Interviewer: What surface does this antibody Fv cover on the bacterial toxin MazF?

The target sequence: MVLTTLKGNDVILSQITSQAKFDSYSVPLDQADFTSGGLSQSSRIRPNRLFTADEEIIVYRAGHVSEAKLNEALDRLILILRQP

The starting antibody: VH: QVQLQESGPGLVKPSETLSLTCTVSGGSISSDFSYQGWIRQPPGKGLEWIGSIDDSGTTNYNPSLKSRVTISVDTSKNQFSLKMNSMTAADTAVYYCARVEDDVYLLSGVVVVIRKFYWGQGTLVTVSS VL: QSALTQPPSVSGAPGQRVAISCTGSSADVDDGNSIHWYQQLPRTAPKLLIYGKRKRPSGVPDRFSGSQSGTSASLVITGLQPEDEADYFCQSYDYSGGYEVFGTGTKVTVL

Predicted complex (target, then binder):
Amino acid sequence: MVLTTLKGNDVILSQITSQAKFDSYSVPLDQADFTSGGLSQSSRIRPNRLFTADEEIIVYRAGHVSEAKLNEALDRLILILRQP
Amino acid sequence: QVQLQESGPGLVKPSETLSLTCTVSGGSISSDFSYQGWIRQPPGKGLEWIGSIDDSGTTNYNPSLKSRVTISVDTSKNQFSLKMNSMTAADTAVYYCARVEDDVYLLSGVVVVIRKFYWGQGTLVTVSS
Amino acid sequence: QSALTQPPSVSGAPGQRVAISCTGSSADVDDGNSIHWYQQLPRTAPKLLIYGKRKRPSGVPDRFSGSQSGTSASLVITGLQPEDEADYFCQSYDYSGGYEVFGTGTKVTVL
């Protein structure tokens, strides 16, 4: 499912980590995956770590990822949710 | 719970070097997207950021202090340190260690950051003959 | 290096409303960049009052409120109490320089 605003100011967030040894569900995120901005470290998106938060606690926006990378993360989330 | 504790001398003579250490407990100094730094406050005045060191060892110093400041990390002791050379009476202040934890997330194609900021208790450093 | 501008002092009688402004450049304050507020009682470390533009940590009374628009943020204290007499600081992060920026500080006096 596309990550989006729910009710009021609440948003769904997928964790990103710079730790290489977390799990097999994560999706790589490198500087080439950004259309603008970036992160200082090679990272991984964790589609299995979702959180609801008030968008107003966001301090800043570090960048935008390509549509291809977003779809890869969403496809991985859907795959995880459909596992028996 | 992450906690920070400053240690070091409360009195420094003019022209000497201040050396302070901050011990981090309740979390690793090398954690994901984190950095550590130092802030000072002269008596009755505002807060001044001194500088920081991130989890890759990259430092970022206040330009007005950069020539006198070194911040370093000892991951084996879960500690970070401030050295400030050539101390003068103008450097008398409360010194705080600080830690920033950035939680990074993907939100609908945008990479966003939520920041947690932790303060030490502060230690008064007096520069006097 | 830049600082966020605050009035040096404000005062009010018990029960009154006071407001403290915090202004900076667009790199320091904008809609995508949250401002934090701290209370500092005499001879103590700063205590977080407002984060994420207007969120209050547990234990902070609801008479403290924050707002942010454009290059400005505001802390409002309603129902002013004698124990609110303190210094108040805003804080932001400067992406261009990669450092924390603090406000110049405001002394609140309760008459």
């Amino acid at each position: 499912m596309v990550l989006t605003t729910l009710k009021g100011n609440d948003v769904i967030l997928s964790q990103i980590t710079s730790q290489a040894k977390f799990d097999s569900y994560s999706v790589p995120l490198d500087q080439a995956d950004f259309t603008s901005g970036g992160l200082s470290q090679s990272s991984r998106i964790r589609p299995n770590r979702l959180f609801t938060a008030d968008e107003e606690i966001i301090v800043y926006r570090a960048g935008h990822v390509s549509e291809a990378k977003l779809n890869e993360a969403l496809d991985r989330l859907i795959l995880i949710l459909r596992q028996p | 719970q992450v906690q920070l504790q400053e240690s070091g001398p409360g009195l420094v003579k003019p022209s000497e070097t201040l050396s302070l250490t901050c011990t981090v407990s309740g979390g690793s100094i090398s954690s994901d997207f984190s950095y550590q730094g130092w802030i000072r406050q002269p008596p009755g005045k505002g807060l001044e950021w001194i500088g920081s060191i991130d989890d890759s060892g990259t430092t970022n110093y206040n330009p007005s202090l950069k020539s006198r400041v070194t911040i370093s990390v000892d991951t084996s002791k879960n500690q970070f340190s401030l050295k400030m050379n050539s101390m003068t009476a103008a450097d008398t202040a409360v010194y705080y260690c600080a830690r920033v934890e950035d939680d990074v997330y993907l939100l609908s194609g945008v990479v966003v950051v939520i920041r947690k900021f932790y303060w030490g208790q502060g230690t008064l450093v007096t520069v006097s003959s | 290096q830049s600082a966020l501008t605050q009035p040096p002092s404000v005062s009010g009688a018990p029960g009154q409303r006071v407001a403290i402004s915090c202004t900076g450049s667009s790199a320091d304050v904008d809609d995508g960049n949250s401002i934090h507020w701290y209370q500092q009682l005499p001879r103590t470390a700063p205590k977080l009052l407002i984060y994420g533009k207007r969120k209050r940590p547990s234990g902070v009374p609801d008479r403290f409120s924050g707002s942010q628009s454009g290059t400005s943020a505001s802390l409002v204290i309603t129902g002013l109490q004698p124990e609110d007499e303190a210094d108040y600081f805003c804080q932001s992060y400067d992406y261009s320089g990669g450092y924390e920026v603090f406000g110049t500080g405001t002394k609140v006096t309760v008459l």

Designer: Mainly the strand from Val11 to Thr17 and the stretch from Glu56 to Val65. The long CDR-H3 loop pairs backbones with both. Numbering is sequential along each chain; H: and L: mark heavy and light residues, and unprefixed ones are the target's. All structures and outcomes here are computed, so real binding may differ.

Interviewer: Take H:Gly109→Glu/L:Tyr95→Pro. The glycine pairs backbones with Val65, and the tyrosine rests on Tyr60. How does this candidate rank against the reference, our best design so far?

Designer: Far below it, as predicted. Neither new residue can be placed confidently, so the cause is unclear.

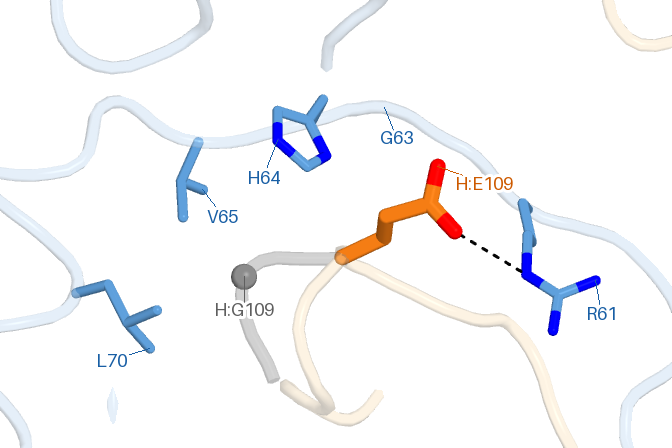
H:Gly109→Glu near Arg61, His64 and Val65, with old side chains gray, new ones orange and target residues blue. In every panel, a dashed line is a polar contact in that particular model; the text counts only contacts that most of the models share.

Interviewer: In H:Asp55→Asn/L:His36→Tyr, the CDR-H2 aspartate hydrogen-bonds to Gln41 and the CDR-L1 histidine touches Val59. Is this candidate preferred?

Designer: Yes, it is predicted to bind better and becomes the reference. Both contacts persist, though H:Val110 leaves His64. A neutral amide may suit Gln41, or a larger ring Val59; either could be responsible.

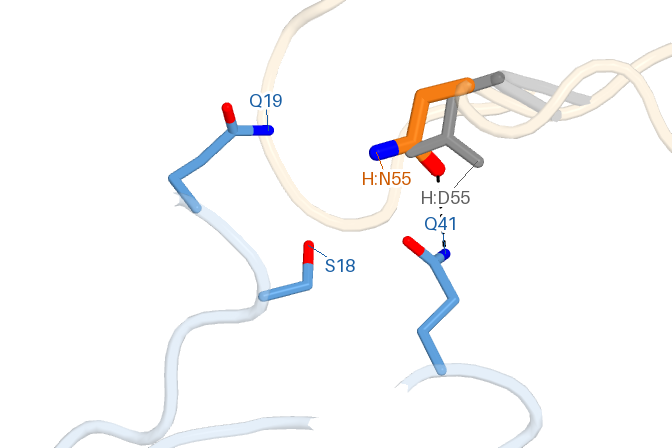
H:Asp55→Asn beside Ser18, Gln19 and Gln41.

Interviewer: Consider H:Val104→Glu/H:Tyr105→Phe. The valine packs against Ile16 and Leu39, the tyrosine against Leu13, Ser14, Gln15 and Phe51. Does binding rise?

Designer: No, predicted binding falls sharply. Phenylalanine keeps the tyrosine's contacts, but glutamate retains only the backbone bond to Ile16, and H:Val111 loses Leu39. A charge probably suits this greasy patch poorly.

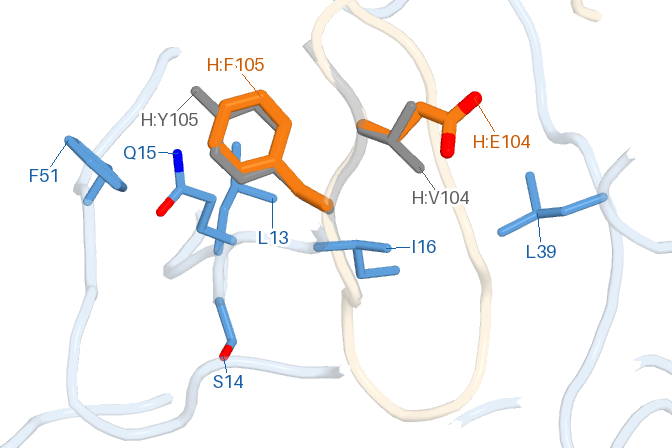
H:Val104→Glu/H:Tyr105→Phe near Ile16, Leu39 and Phe51.

Interviewer: H:Val113→Gln replaces a residue that pairs backbones with Val59 and Tyr60 and leans on Tyr60. Does that damage binding?

Designer: It does; modelled binding suffers. Glutamine keeps those contacts, but L:Tyr93 loses Tyr60. Valine's compact, strand-favoring shape may fit better.

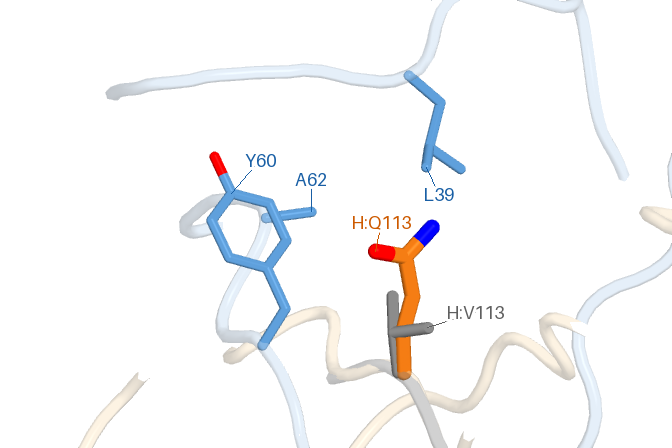
H:Val113→Gln beside Leu39, Tyr60 and Ala62.

Interviewer: Where does H:Ser56→Phe/H:Leu106→Thr rank? The serine grazes Gln41; the leucine pairs backbones with Ser14 and nestles against Ile16, Ile45 and Val65.

Designer: Far below the reference in the predictions. Phenylalanine gains packing on Gln41, while threonine stays with Ser14 and Ile16 but misses Ile45 and Val65. Underfilling that hydrophobic pocket is a plausible cost.

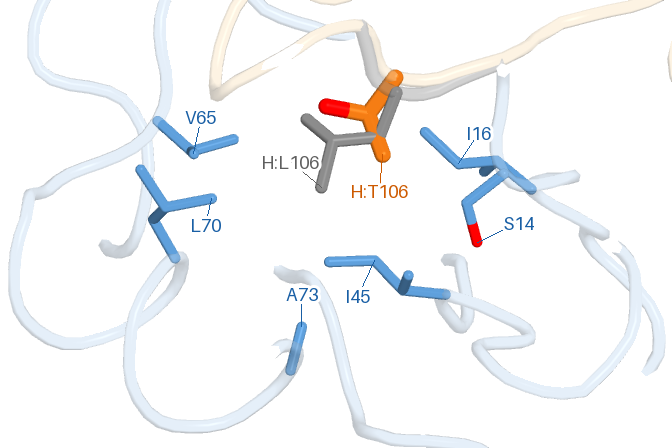
H:Leu106→Thr near Ile16, Ile45 and Val65.

Interviewer: With H:Ile114→Leu/H:Arg115→Leu, the isoleucine starts against Ile57 and Ile58, the arginine against Val59. Is this one preferred?

Designer: No, the reference is expected to bind far better. The leucines touch the same partners, so the contacts don't explain it. Altered branching or the lost charge might matter.

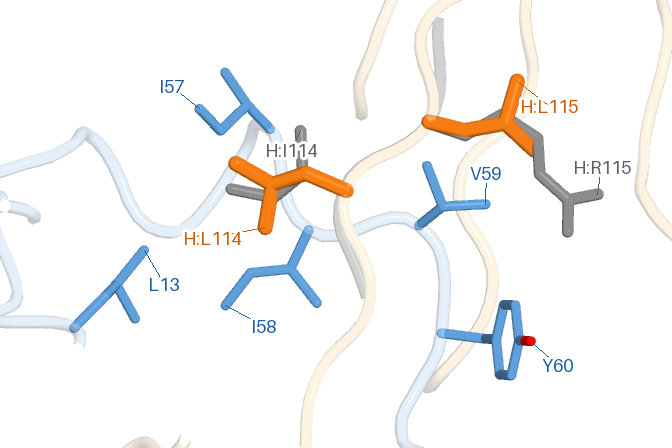
H:Ile114→Leu/H:Arg115→Leu beside Ile57, Ile58 and Val59.

Interviewer: Does H:Tyr105→Trp/H:Leu107→Ile raise binding? The tyrosine lies along Leu13 to Gln15 and Phe51, and the leucine covers Val11 and Leu13.

Designer: It lowers predicted binding greatly. Again the partners are unchanged, leaving the reason uncertain. Tryptophan may be too bulky, or isoleucine's branch awkward.

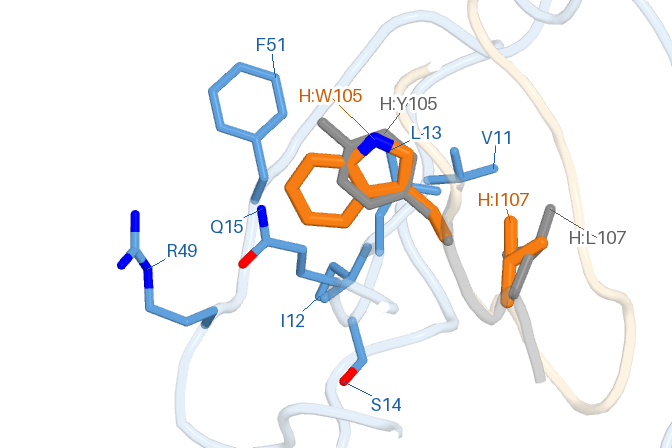
H:Tyr105→Trp/H:Leu107→Ile near Val11, Leu13 and Phe51.

Interviewer: Is H:Leu106→Tyr/H:Val113→Gly damaging? That leucine occupies the Ile45 and Val65 pocket, and that valine leans on Tyr60.

Designer: Yes, computed binding suffers badly. Tyrosine reaches on to Ala73 and may crowd the pocket. Glycine keeps the backbone bonds but loses packing on Tyr60, as does L:Tyr93, and it may loosen the strand.

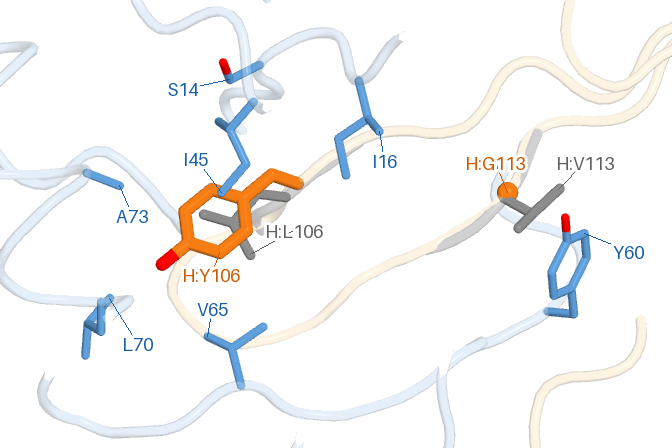
H:Leu106→Tyr/H:Val113→Gly near Ile45, Tyr60, Val65 and Ala73.

Interviewer: How does H:Tyr105→Ser rank? It removes the ring lying over Leu13, Ser14, Gln15 and Phe51.

Designer: Above the reference in predicted binding, so it takes over. Serine touches only Leu13 and Phe51. The ring is evidently dispensable, and a small side chain may let the loop settle more easily.

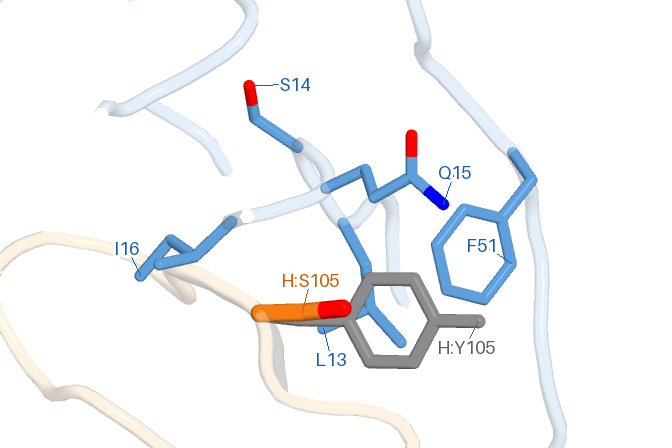
H:Tyr105→Ser beside Leu13, Gln15 and Phe51.

Interviewer: Would H:Gly109→Asn/L:Gly32→Asn be preferred? The heavy glycine pairs backbones with Val65, and the light one just brushes Val59.

Designer: Yes, the model has it binding better, and both swaps carry forward. H:Asn109 simply keeps the backbone bond. L:Asn32 packs against Tyr60 and Arg61 and hydrogen-bonds to Arg61's backbone and side chain, making it the likelier contributor.

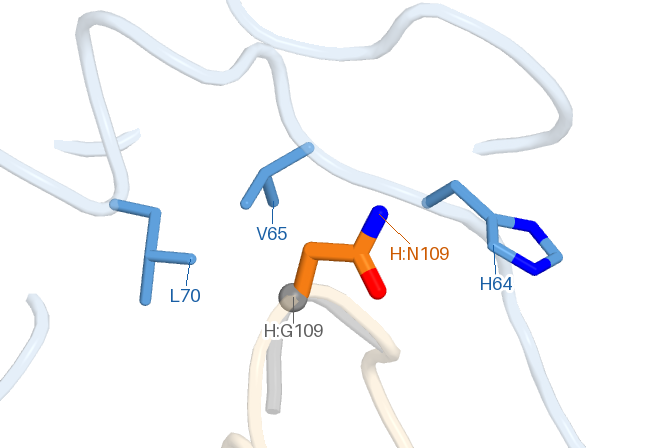
H:Gly109→Asn beside His64, Val65 and Leu70.

Interviewer: In H:Asn109→Met/L:Ser34→Pro, the asparagine holds Val65's backbone, while the serine hydrogen-bonds to the backbones of Ile58 and Val59. Does binding rise?

Designer: No, it is predicted to drop steeply. Methionine adds packing from His64 to Glu67 and on Leu70. Proline still touches Val59 but, lacking a hydroxyl and a backbone NH, forfeits the hydrogen bonds, which probably outweighs any gain.

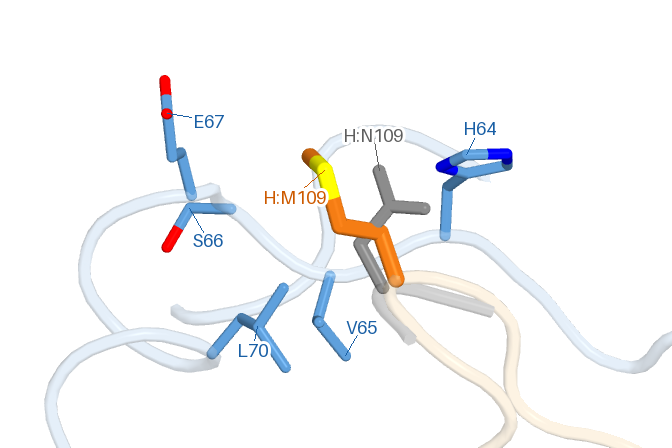
H:Asn109→Met near His64, Val65, Glu67 and Leu70.

Interviewer: Does H:Phe33→Leu/H:Asp103→Ala do damage? The CDR-H1 phenylalanine covers Ile16, Thr17 and Ser18; the aspartate hardly reaches Phe51.

Designer: It does; expected binding suffers greatly. Leucine meets only Gln15, alanine remains marginal, and H:Asn55 loses its bond to Gln41. The broad ring may be what seats this edge, though the aspartate could also shape CDR-H3.

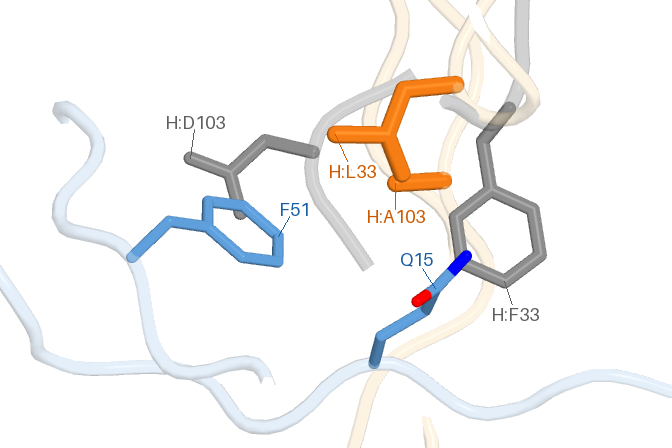
H:Phe33→Leu/H:Asp103→Ala near Gln15 and Phe51, with the old binder laid onto the new pose.

Interviewer: How does H:Ile114→Val/L:Asn32→Ile rank? The isoleucine sits against Ile57 and Ile58, and the asparagine touches Tyr60 and bonds to Arg61.

Designer: Far below the reference, by prediction. Valine keeps the same neighbors, but L:Ile32 merely touches Arg61, and L:Tyr51 slips off Ile57. The missing hydrogen bonds likely hurt, perhaps along with valine's smaller size.

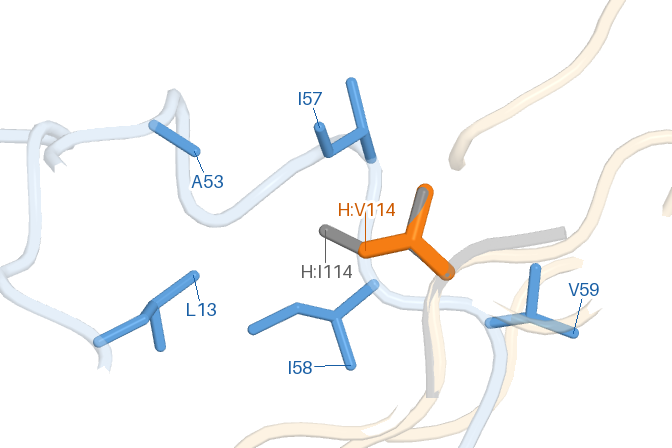
H:Ile114→Val beside Ile57, Ile58 and Val59.

Interviewer: Is H:Ser31→Ala/L:Tyr36→Phe preferred? The serine skims Gln19, and the tyrosine packs against Val59.

Designer: Yes, its predicted binding is better, making it the reference. Unchanged contacts leave the gain unexplained. Each swap removes a hydroxyl, which might ease burial, particularly beside nonpolar Val59.

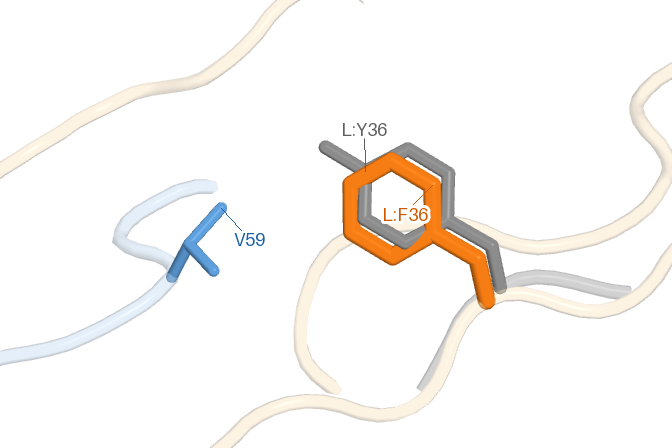
L:Tyr36→Phe beside Val59.

Interviewer: Does H:Val111→Thr/L:Asn32→Arg raise binding? The valine sits among Ile16, Phe34, Leu39 and Ala62, pairing backbones with Ala62 and Gly63. The asparagine grips Arg61.

Designer: No, it lowers modelled binding. Threonine adds a hydrogen bond to Gly63's backbone but loses packing on Leu39 and Ala62, and arginine makes only glancing contact. A hydroxyl in a greasy pocket and a positive charge beside Arg61 could each cost something.

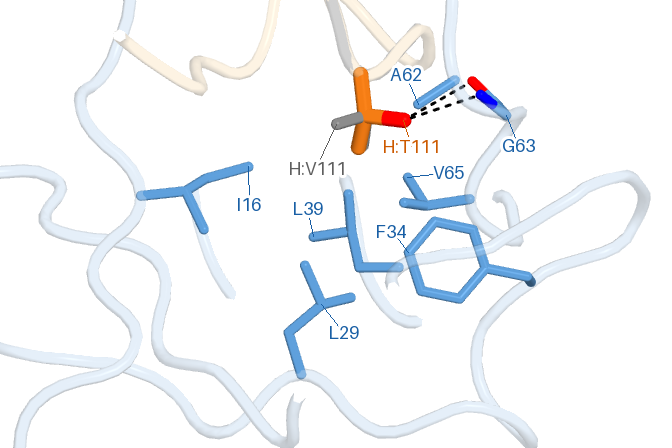
H:Val111→Thr among Ile16, Phe34, Leu39, Ala62 and Gly63.

Interviewer: Which design comes out best overall?

Designer: The one carrying H:Ser31→Ala/H:Asp55→Asn/H:Tyr105→Ser/H:Gly109→Asn/L:Gly32→Asn/L:His36→Phe. It is predicted to bind far better than the start, with a confidently modelled interface.

Its sequence: VH: QVQLQESGPGLVKPSETLSLTCTVSGGSISADFSYQGWIRQPPGKGLEWIGSIDNSGTTNYNPSLKSRVTISVDTSKNQFSLKMNSMTAADTAVYYCARVEDDVSLLSNVVVVIRKFYWGQGTLVTVSS VL: QSALTQPPSVSGAPGQRVAISCTGSSADVDDNNSIFWYQQLPRTAPKLLIYGKRKRPSGVPDRFSGSQSGTSASLVITGLQPEDEADYFCQSYDYSGGYEVFGTGTKVTVL

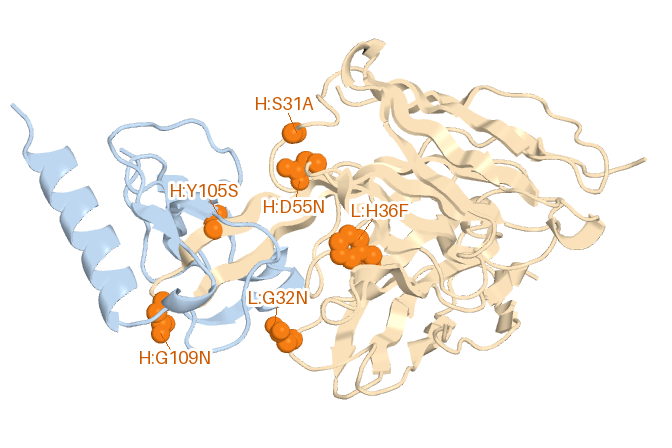
The final complex, with the target pale blue, the binder pale orange and side chains that differ from the start as orange spheres.

Interviewer: So what does this target want from a binder?

Designer: The predictions favor a CDR-H3 that pairs backbones with Ser14, Ile16, Val59, Tyr60, Ala62, Gly63 and Val65 and supplies well-fitted aliphatic side chains: H:Val104 and H:Val111 by Ile16 and Leu39, H:Leu106 by Ile45, H:Leu107 by Leu13, H:Val113 on Tyr60 and H:Ile114 by Ile57 and Ile58. At H:105, small serine beats tyrosine.

Around that core, they favor aromatic rings at H:33 and L:36, and polar partners: H:Asn55 for Gln41, L:Asn32 for Arg61 and L:Ser34 for the backbone of Ile58 and Val59. L:Arg54 and L:Lys55 form salt bridges with Glu56 and Asp54, though neither is varied here.

They argue against polar groups in the hydrophobic pockets, resizing H:Leu106, and proline where the backbone donates a hydrogen bond. Most swaps come in pairs, so individual credit is tentative; only H:Tyr105→Ser and H:Val113→Gln stand alone.